Redesigning a nanobody against a restriction endonuclease

The surface that this nanobody covered on its target, a restriction endonuclease, was largely helical. It took in one face of a helix near the N terminus, the end of a later helix and the loops beside them, and mixed small hydrophobic side chains with aromatic and charged ones. Every structure and binding verdict here came from calculation, not from experiment.

The target sequence was: MHKMTKATAIPQSVKVVVWARDNHQCVICGSPAGAPVAHVVRRSQGGKGIEQNIVTLCPLCHRLYDEGPLRDRERIYVRLVTHMKAFYPDWNREDMIYRKGAISC

The starting nanobody was: QVQLQESGGGLVQAGGSLRLSCTVSGRTSSTSVMGWFRQAAGKGREFVAAMIGLNGSTYHTDSVKGRFTISKDSAKNTMYLQMNSLKPEDTAVYYCAHLGRFRLFTEEKYYDNWGQGTQVTVSS

Computed backbone of the complex, before any changes:
Amino acid sequence: MHKMTKATAIPQSVKVVVWARDNHQCVICGSPAGAPVAHVVRRSQGGKGIEQNIVTLCPLCHRLYDEGPLRDRERIYVRLVTHMKAFYPDWNREDMIYRKGAISC
Amino acid sequence: QVQLQESGGGLVQAGGSLRLSCTVSGRTSSTSVMGWFRQAAGKGREFVAAMIGLNGSTYHTDSVKGRFTISKDSAKNTMYLQMNSLKPEDTAVYYCAHLGRFRLFTEEKYYDNWGQGTQVTVSS
């Protein structure tokens, strides 16, 4: 497995914690059809599979965040960051990104 | 500083029930997690259940799901672990623990304060 694929994949232990953290529902719309598998910083952009970058979204909100109009993606991003800062006050985007050769903390 | 005291342990026959209590004193925050762990003789400490301060959500490990229920009484600053349908394999020292900032709450290394433990023994 490539190092970036490994760093951006979501371990089961992270999914379990994220599901409970997000109260078993989509953090955007509240749907119980959510799954704890959405990257706040996209996997394609090197977004890590760590609890601070993973969030519960239903399929509709997940697709809107991944593929929707820029205005909608920006609005969702702000709400996701607000949610994350409630649990991780020092949350910042740069800490979520895998960098080849970086020392893991 | 958070201080924790477990109570409610004892000897019970298989199929029986016990309710453990964890009295919490000191400051806690909404980002904290309260957890239950257990340690059987000669084994490492293993995660049992957790309750998230911010939203009240709970999680139970698979081996106790459906039999154990974590809950709290905020007026009494007390967390509970209701243990039903007890099995000999549930025999262990049970610990309550506090995790001051939200993290991977299934991992004991992140918990910053621990109670002294209460013995639960389930006989056949």
């Amino acid at each position: 497995m490539h190092k970036m694929t490994k760093a951006t994949a979501i371990p089961q232990s992270v999914k379990v914690v994220v599901w409970a953290r997000d109260n078993h529902q989509c953090v955007i719309c509240g749907s119980p059809a959510g799954a704890p598998v959405a990257h706040v910083v996209r996997r394609s952009q090197g977004g890590k599979g760590i609890e601070q970058n993973i969030v519960t979204l239903c399929p509709l909100c997940h697709r809107l965040y991944d593929e929707g109009p820029l205005r909608d993606r920006e609005r969702i991003y702000v709400r996701l960051v607000t949610h994350m800062k409630a649990f991780y006050p020092d949350w910042n985007r740069e800490d979520m990104i895998y960098r080849k050769g970086a020392i893991s903390c | 500083q958070v201080q924790l005291q477990e109570s409610g342990g004892g000897l019970v026959q298989a199929g029986g029930s016990l309710r453990l209590s964890c009295t919490v004193s000191g400051r806690t925050s909404s980002t904290s997690v309260m957890g239950w762990f257990r340690q059987a003789a000669g084994k490492g400490r293993e995660f049992v259940a957790a309750m998230i301060g911010l939203n009240g959500s709970t999680y139970h490990t698979d081996s106790v799901k459906g039999r154990f229920t974590i809950s709290k009484d905020s007026a009494k600053n007390t967390m509970y672990l209701q243990m039903n349908s007890l099995k000999p394999e549930d025999t262990a020292v049970y610990y309550c623990a506090h995790l001051g900032r939200f993290r991977l709450f299934t991992e004991e290394k992140y918990y910053d304060n621990w109670g002294q433990g209460t013995q639960v023994t389930v006989s056949s």

Residues are numbered sequentially along each chain, not by an antibody scheme. The starting binder relied on two loops. In CDR2, I52 lay against target A20, L54 against A86 and F87, and Y59 against V16, while N55 and S57 made hydrogen bonds. In CDR3, F102, L104 and F105 gathered around target V17. Each trial made its replacements in the binder, always beginning from the best design so far.

Trial 1, Y59E/F102V, was predicted to bind more weakly than the start. Binder Y59 had rested on target V16, and F102 on target V17, R21, F87 and Y88. Giving up both rings probably cost hydrophobic packing, but the variant could not be placed with confidence, so its new contacts were unknown.

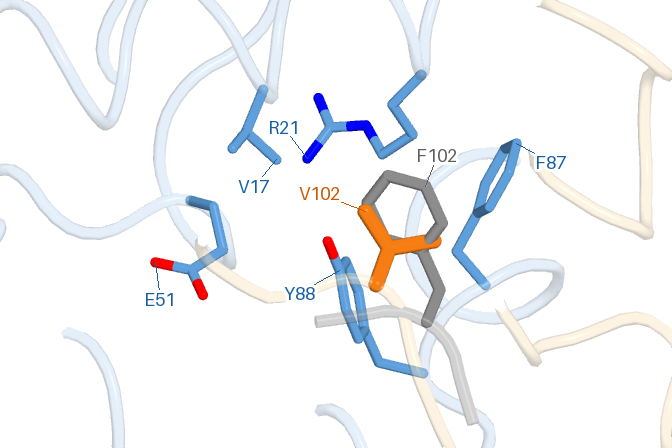
Binder F102V is shown among target V17, R21, E51, F87 and Y88, with the old side chain gray, the new one orange and the target residues blue. The close-ups each come from a single predicted structure, whose polar contacts are dashed; the description keeps to bonds found in a majority of the models.

Trial 2 introduced M34T/F102P, and the predicted effect was strongly negative. Binder M34, in CDR1, had no steady contact with the target, whereas proline at 102 removed a well-packed ring and constrained the CDR3 backbone. No reliable pose emerged, and the two effects could not be separated.

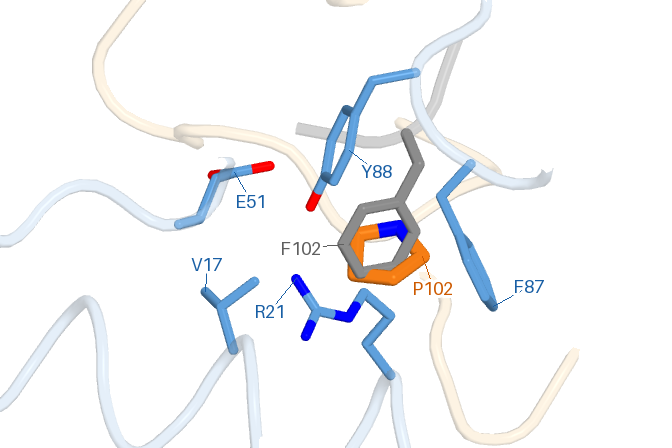
Binder F102P is shown with target V17, R21, E51, F87 and Y88.

In trial 3, Y59W/L104T gave a much poorer predicted binder. Binder L104 had packed against target V14, V17 and E51, with a backbone hydrogen bond to E51. The shorter, branched threonine may have filled that space less well, or the tryptophan may have crowded target V16; the model was too uncertain to tell.

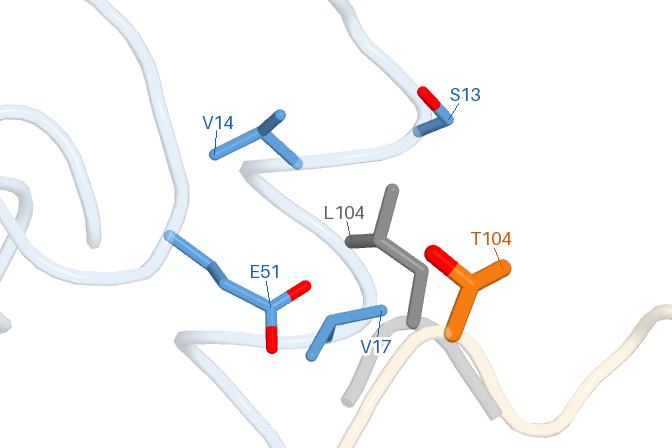
Binder L104T appears beside target S13, V14, V17 and E51.

Trial 4, S57V/Y59G, was heavily disfavored by the calculation. Binder S57 had hydrogen bonded to target N23 and to the backbone of A20. Valine has no hydroxyl, and glycine at 59 leaves no side chain to cover target V16, which together might explain why the nanobody found no definite position.

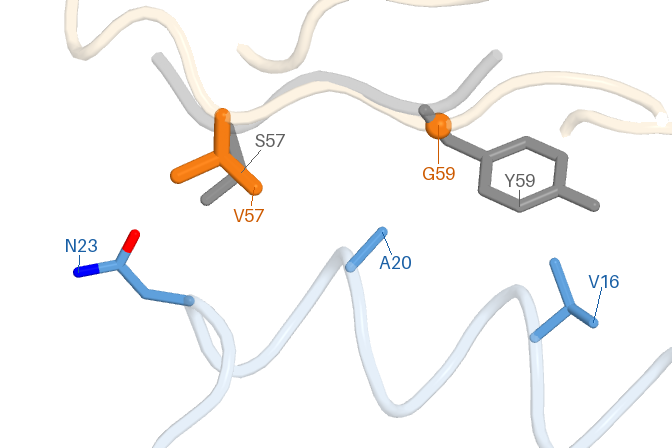
Binder S57V and Y59G are drawn with target V16, A20 and N23.

With L54Y/R103K, trial 5 was predicted to bind far more weakly. Binder L54 had leaned on target A86 and F87, while R103 had only brushed V17 and E51. Lysine kept the positive charge, so the bulkier tyrosine was the more obvious suspect, but there was no dependable structure in which to check that.

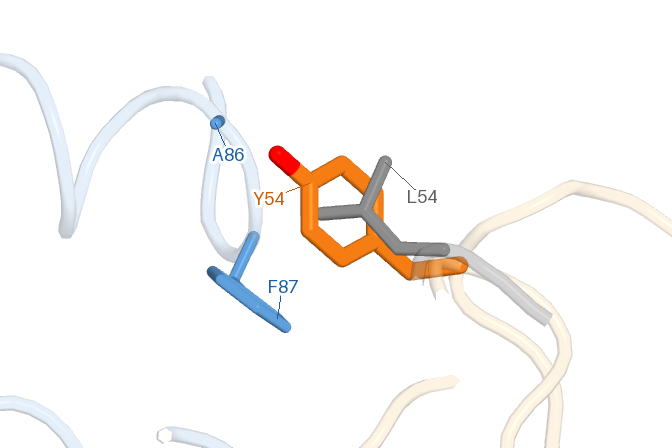
Binder L54Y is shown next to target A86 and F87.

Trial 6 made F102H/L104Y, with a large negative predicted effect. Both binder positions had packed against target V17. Histidine is smaller and more polar than phenylalanine, and tyrosine is larger than leucine, so the pair plausibly mismatched this patch in both polarity and shape. The new contacts could not be resolved.

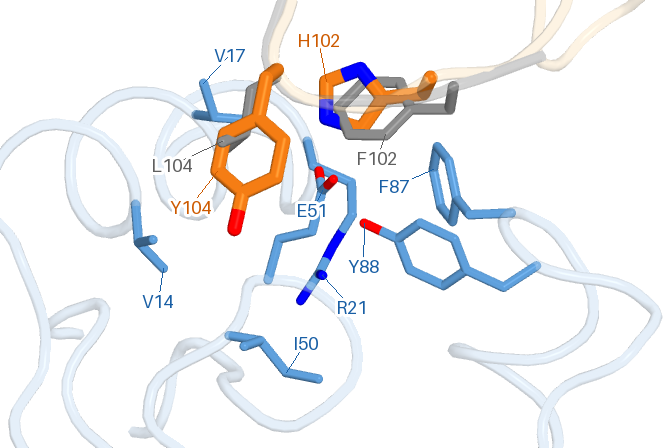
Binder L104Y and F102H, laid onto the earlier design's pose, are shown with target V14, V17, R21, I50, E51, F87 and Y88.

In trial 7, T31W/L54M was strongly disfavored by the calculation. Binder T31, in CDR1, had grazed target A86 and F87, the same residues on which L54 sat. There may have been too little room for tryptophan beside a longer, more flexible methionine, although the variant yielded no trustworthy pose.

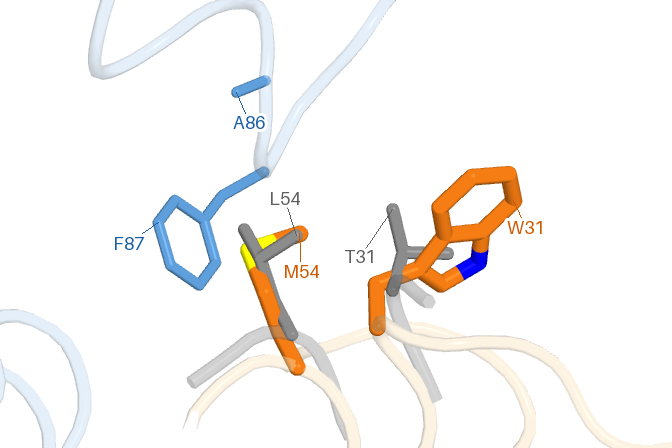
Binder L54M and T31W appear with target A86 and F87.

Trial 8, S57G/L104A, produced a far poorer predicted binder. Both replacements cut side chains back, removing the serine hydroxyl near target A20 and N23 and most of the leucine that had lain on V14 and V17. The placement became uncertain, perhaps because both loops lost some grip at once.

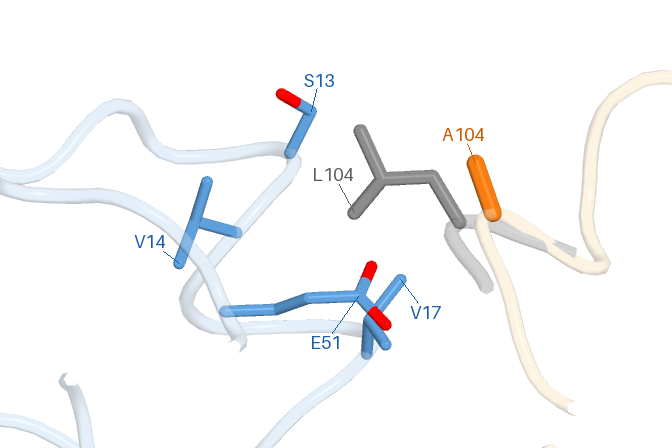
Binder L104A is drawn with target S13, V14, V17 and E51.

For trial 9, F102L/L104G, the predicted effect was negative. Binder L102 reached the same target residues as the phenylalanine had, V17, R21, F87 and Y88, but G104 hardly touched V17 and E51, and the backbone hydrogen bond was gone. Elsewhere binder I52 gained packing on target R21, N55 on F87 and F105 on V16. Those gains apparently did not make up for what the two smaller residues gave away.

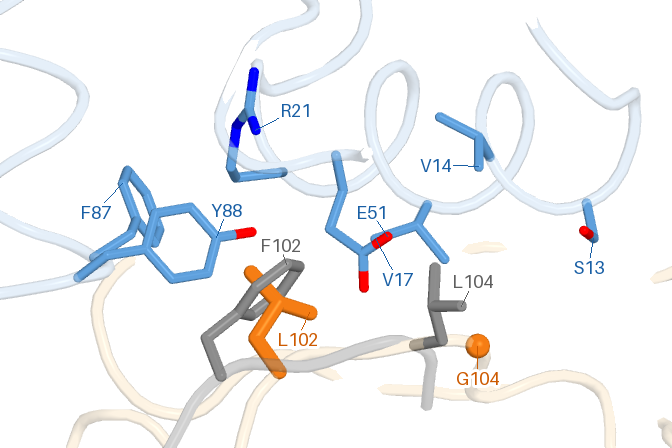
Binder F102L and L104G are shown among target S13, V14, V17, R21, E51, F87 and Y88.

Trial 10 tested I52F/R103Y, which was predicted to bind much more weakly. Binder I52 had sat against target A20, where a phenyl ring may have been too large. Tyrosine at 103 also took away a positive charge near target E51. Without a credible model of the complex, either explanation remained possible.

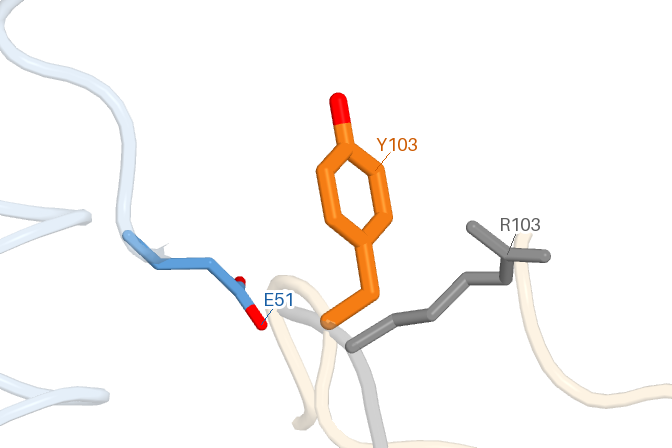
Binder R103Y is shown beside target E51.

Trial 11, F102Y/L104S, had a strongly negative predicted effect. It added a hydroxyl to the ring lodged among target V17, R21, F87 and Y88, and exchanged the leucine on V14 and V17 for a small polar residue. Burying an unpartnered hydroxyl or losing hydrophobic cover could each have been costly, but the calculation settled on no clear arrangement.

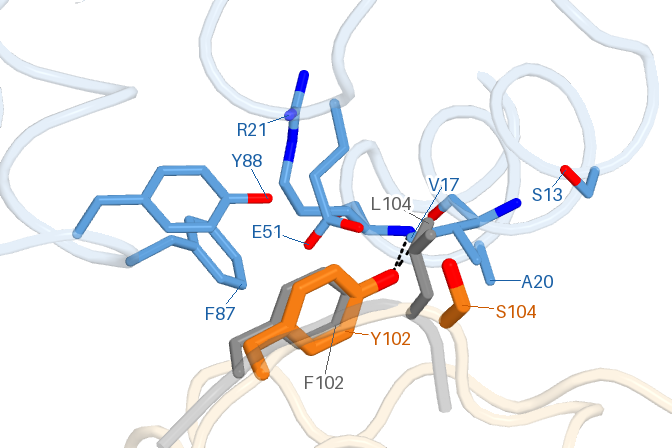
Binder F102Y and L104S appear with target S13, V17, A20, R21, E51, F87 and Y88.

In trial 12, T58Y/L104K made a much poorer predicted binder than the starting nanobody, which was still the best design so far. Binder T58 had only skimmed target H24. One might have expected lysine at 104 to pair with target E51, but no convincing pose appeared, and an opposite charge nearby was evidently not enough in this combination.

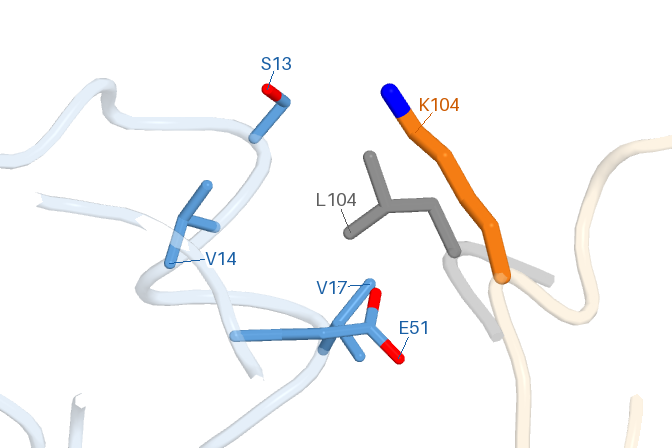
Binder L104K is drawn with target S13, V14, V17 and E51.

Trial 13, F102P/L104D, was predicted to bind far more tightly and became the best design so far. Binder P102 let go of target V17 but still packed on R21, F87 and Y88, and added a backbone hydrogen bond to Y88. D104 also left V17, kept the packing on V14 and the backbone bond to E51, and gained a hydrogen bond to target S13.

The nanobody shifted as a whole. Binder I52 moved from target A20 to V16, Y59 picked up Q12 and R103 settled against E51, while L54 lost its packing on F87 and N55 its bond to the R21 backbone. Proline had fared badly alongside M34T in trial 2, so its value seemed to depend on context. It may have shaped the loop so that the aspartate could reach S13, but neither replacement was tested alone.

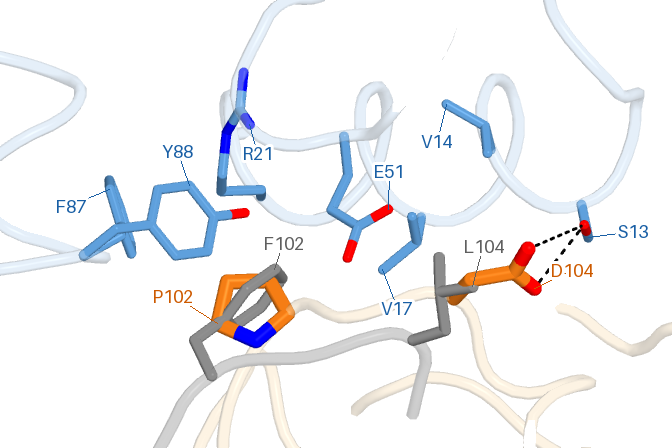
Binder F102P and L104D are shown among target S13, V14, V17, R21, E51, F87 and Y88.

Trial 14 added T31V/I52W to that design and was heavily disfavored by the calculation. Binder T31 had been in marginal contact with target F87, whereas I52 had packed directly on V16. The pose was no longer well defined. As in trial 10, an aromatic residue at 52 may have been too bulky, though on both occasions it came with a second replacement.

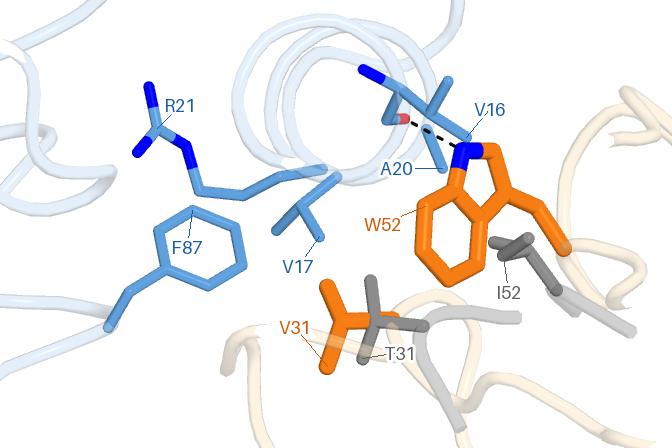
Binder I52W and T31V are drawn with target V16, V17, A20, R21 and F87.

In trial 15, M34T/T106I had a positive predicted effect, and both replacements were carried forward. Binder T106 had scarcely reached target S13; I106 packed against it, and binder Y59 gained packing there too. Residue 34 made no steady target contact before or after. The larger, nonpolar isoleucine offered the more direct explanation, but an indirect contribution from T34 could not be excluded.

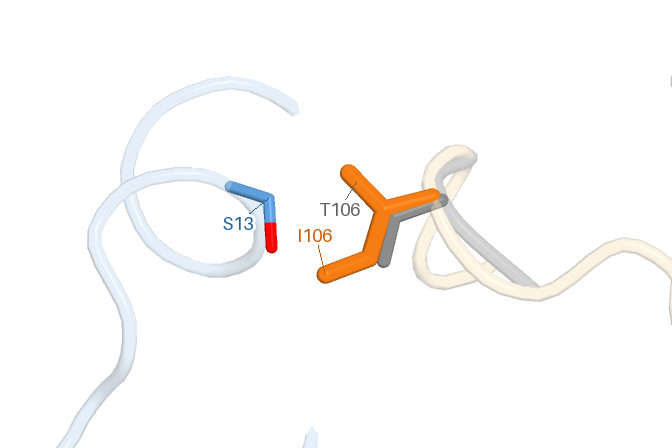
Binder T106I is shown next to target S13.

Trial 16, P102F/D104S, was predicted to bind far more weakly than the new best design so far. Binder P102 had been hydrogen bonded through its backbone to target Y88, and D104 had bonded to S13. Serine removed the like charge that D104 held close to target E51, yet the variant could not be reliably positioned. Restoring the original ring did not compensate, consistent with proline and aspartate working as a pair.

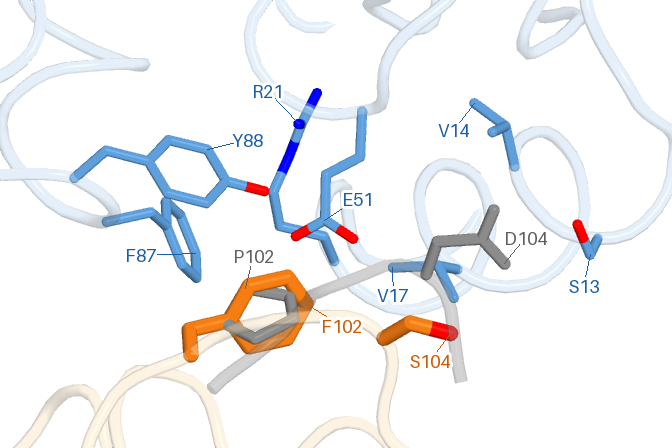
Binder P102F and D104S appear among target S13, V14, V17, R21, E51, F87 and Y88.

Trial 17 made P102S/F105S, a far poorer predicted binder. Binder F105 had spread across target S13, V16 and V17, and P102 had met R21, F87 and Y88. Two serines presumably left the loop more flexible and short of nonpolar surface, although no firm pose was available to show it.

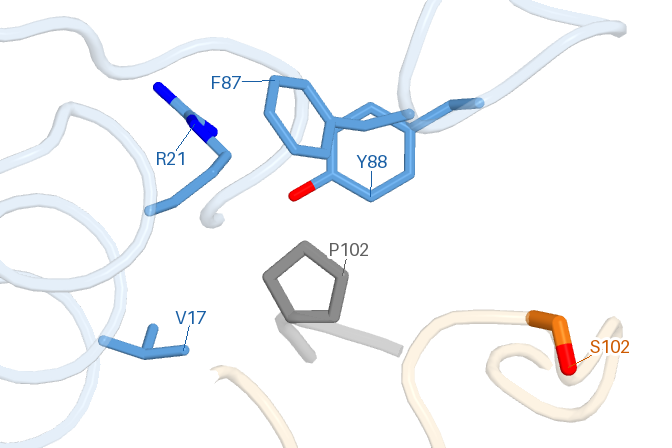
Binder P102S, laid onto the earlier design's pose, is shown with target V17, R21, F87 and Y88.

In trial 18, I106E/Y110D was strongly disfavored by the calculation. Binder I106 had packed on target S13, and Y110 had lightly touched E51. Two more carboxylates in a loop already carrying D104 may have been repelled by target E51, on top of the loss of the isoleucine. The complex was too uncertain for new contacts to be read.

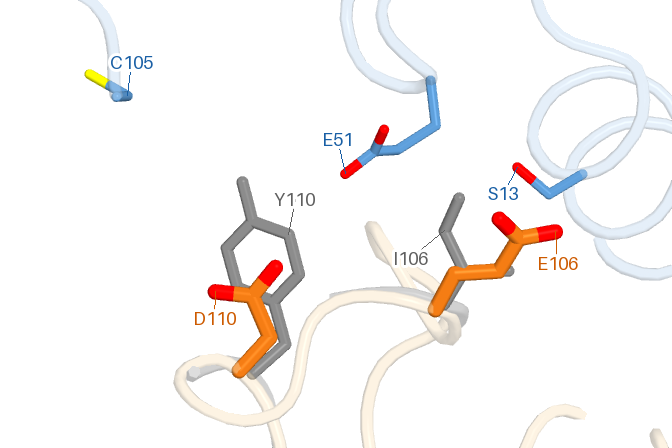
Binder I106E and Y110D, laid onto the earlier design's pose, are shown with target S13, E51 and C105.

The best design overall came from trial 15 and carried M34T/F102P/L104D/T106I. It was predicted to bind far more tightly than the start, and its interface was modelled with confidence.

Its sequence was: QVQLQESGGGLVQAGGSLRLSCTVSGRTSSTSVTGWFRQAAGKGREFVAAMIGLNGSTYHTDSVKGRFTISKDSAKNTMYLQMNSLKPEDTAVYYCAHLGRPRDFIEEKYYDNWGQGTQVTVSS

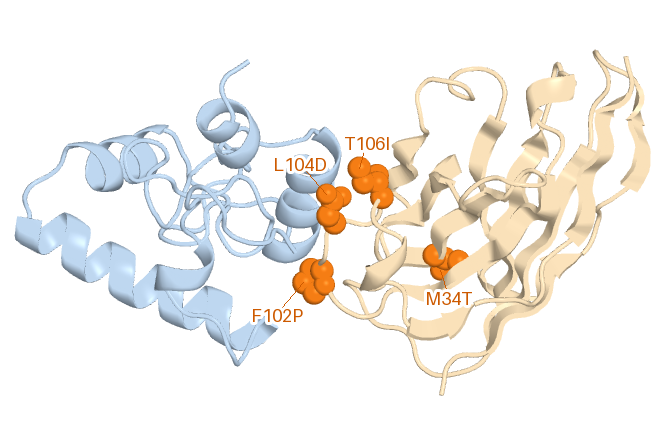
The whole final complex is shown with the target pale blue, the binder pale orange and the side chains that differ from the start as orange spheres.

On this target, the predictions favored a binder whose CDR3 residues 102 to 106 carried most of the interface. They preferred proline at 102, against target R21, F87 and Y88, together with aspartate at 104, which hydrogen bonded to S13 and, through its backbone, to E51. Between them, arginine at 103 packed on target Y88 and formed a salt bridge with E51, perhaps offsetting the aspartate's nearby charge. Hydrophobic residues completed the loop, with phenylalanine at 105 over target S13, V16 and V17 and isoleucine at 106 on S13. CDR2 gave support through an aliphatic I52 on target V16 and an aromatic Y59 on Q12 and S13.

The predictions disfavored variants with aromatic bulk at binder position 52, the loss of Y59 or F105, added acids at 106 and 110, and every other combination tried at 102 and 104. Because the replacements always came in pairs, these are cautions about combinations more than verdicts on single residues. The clearest computed preference was to keep P102 and D104 together, with nonpolar packing beside them on the target helix.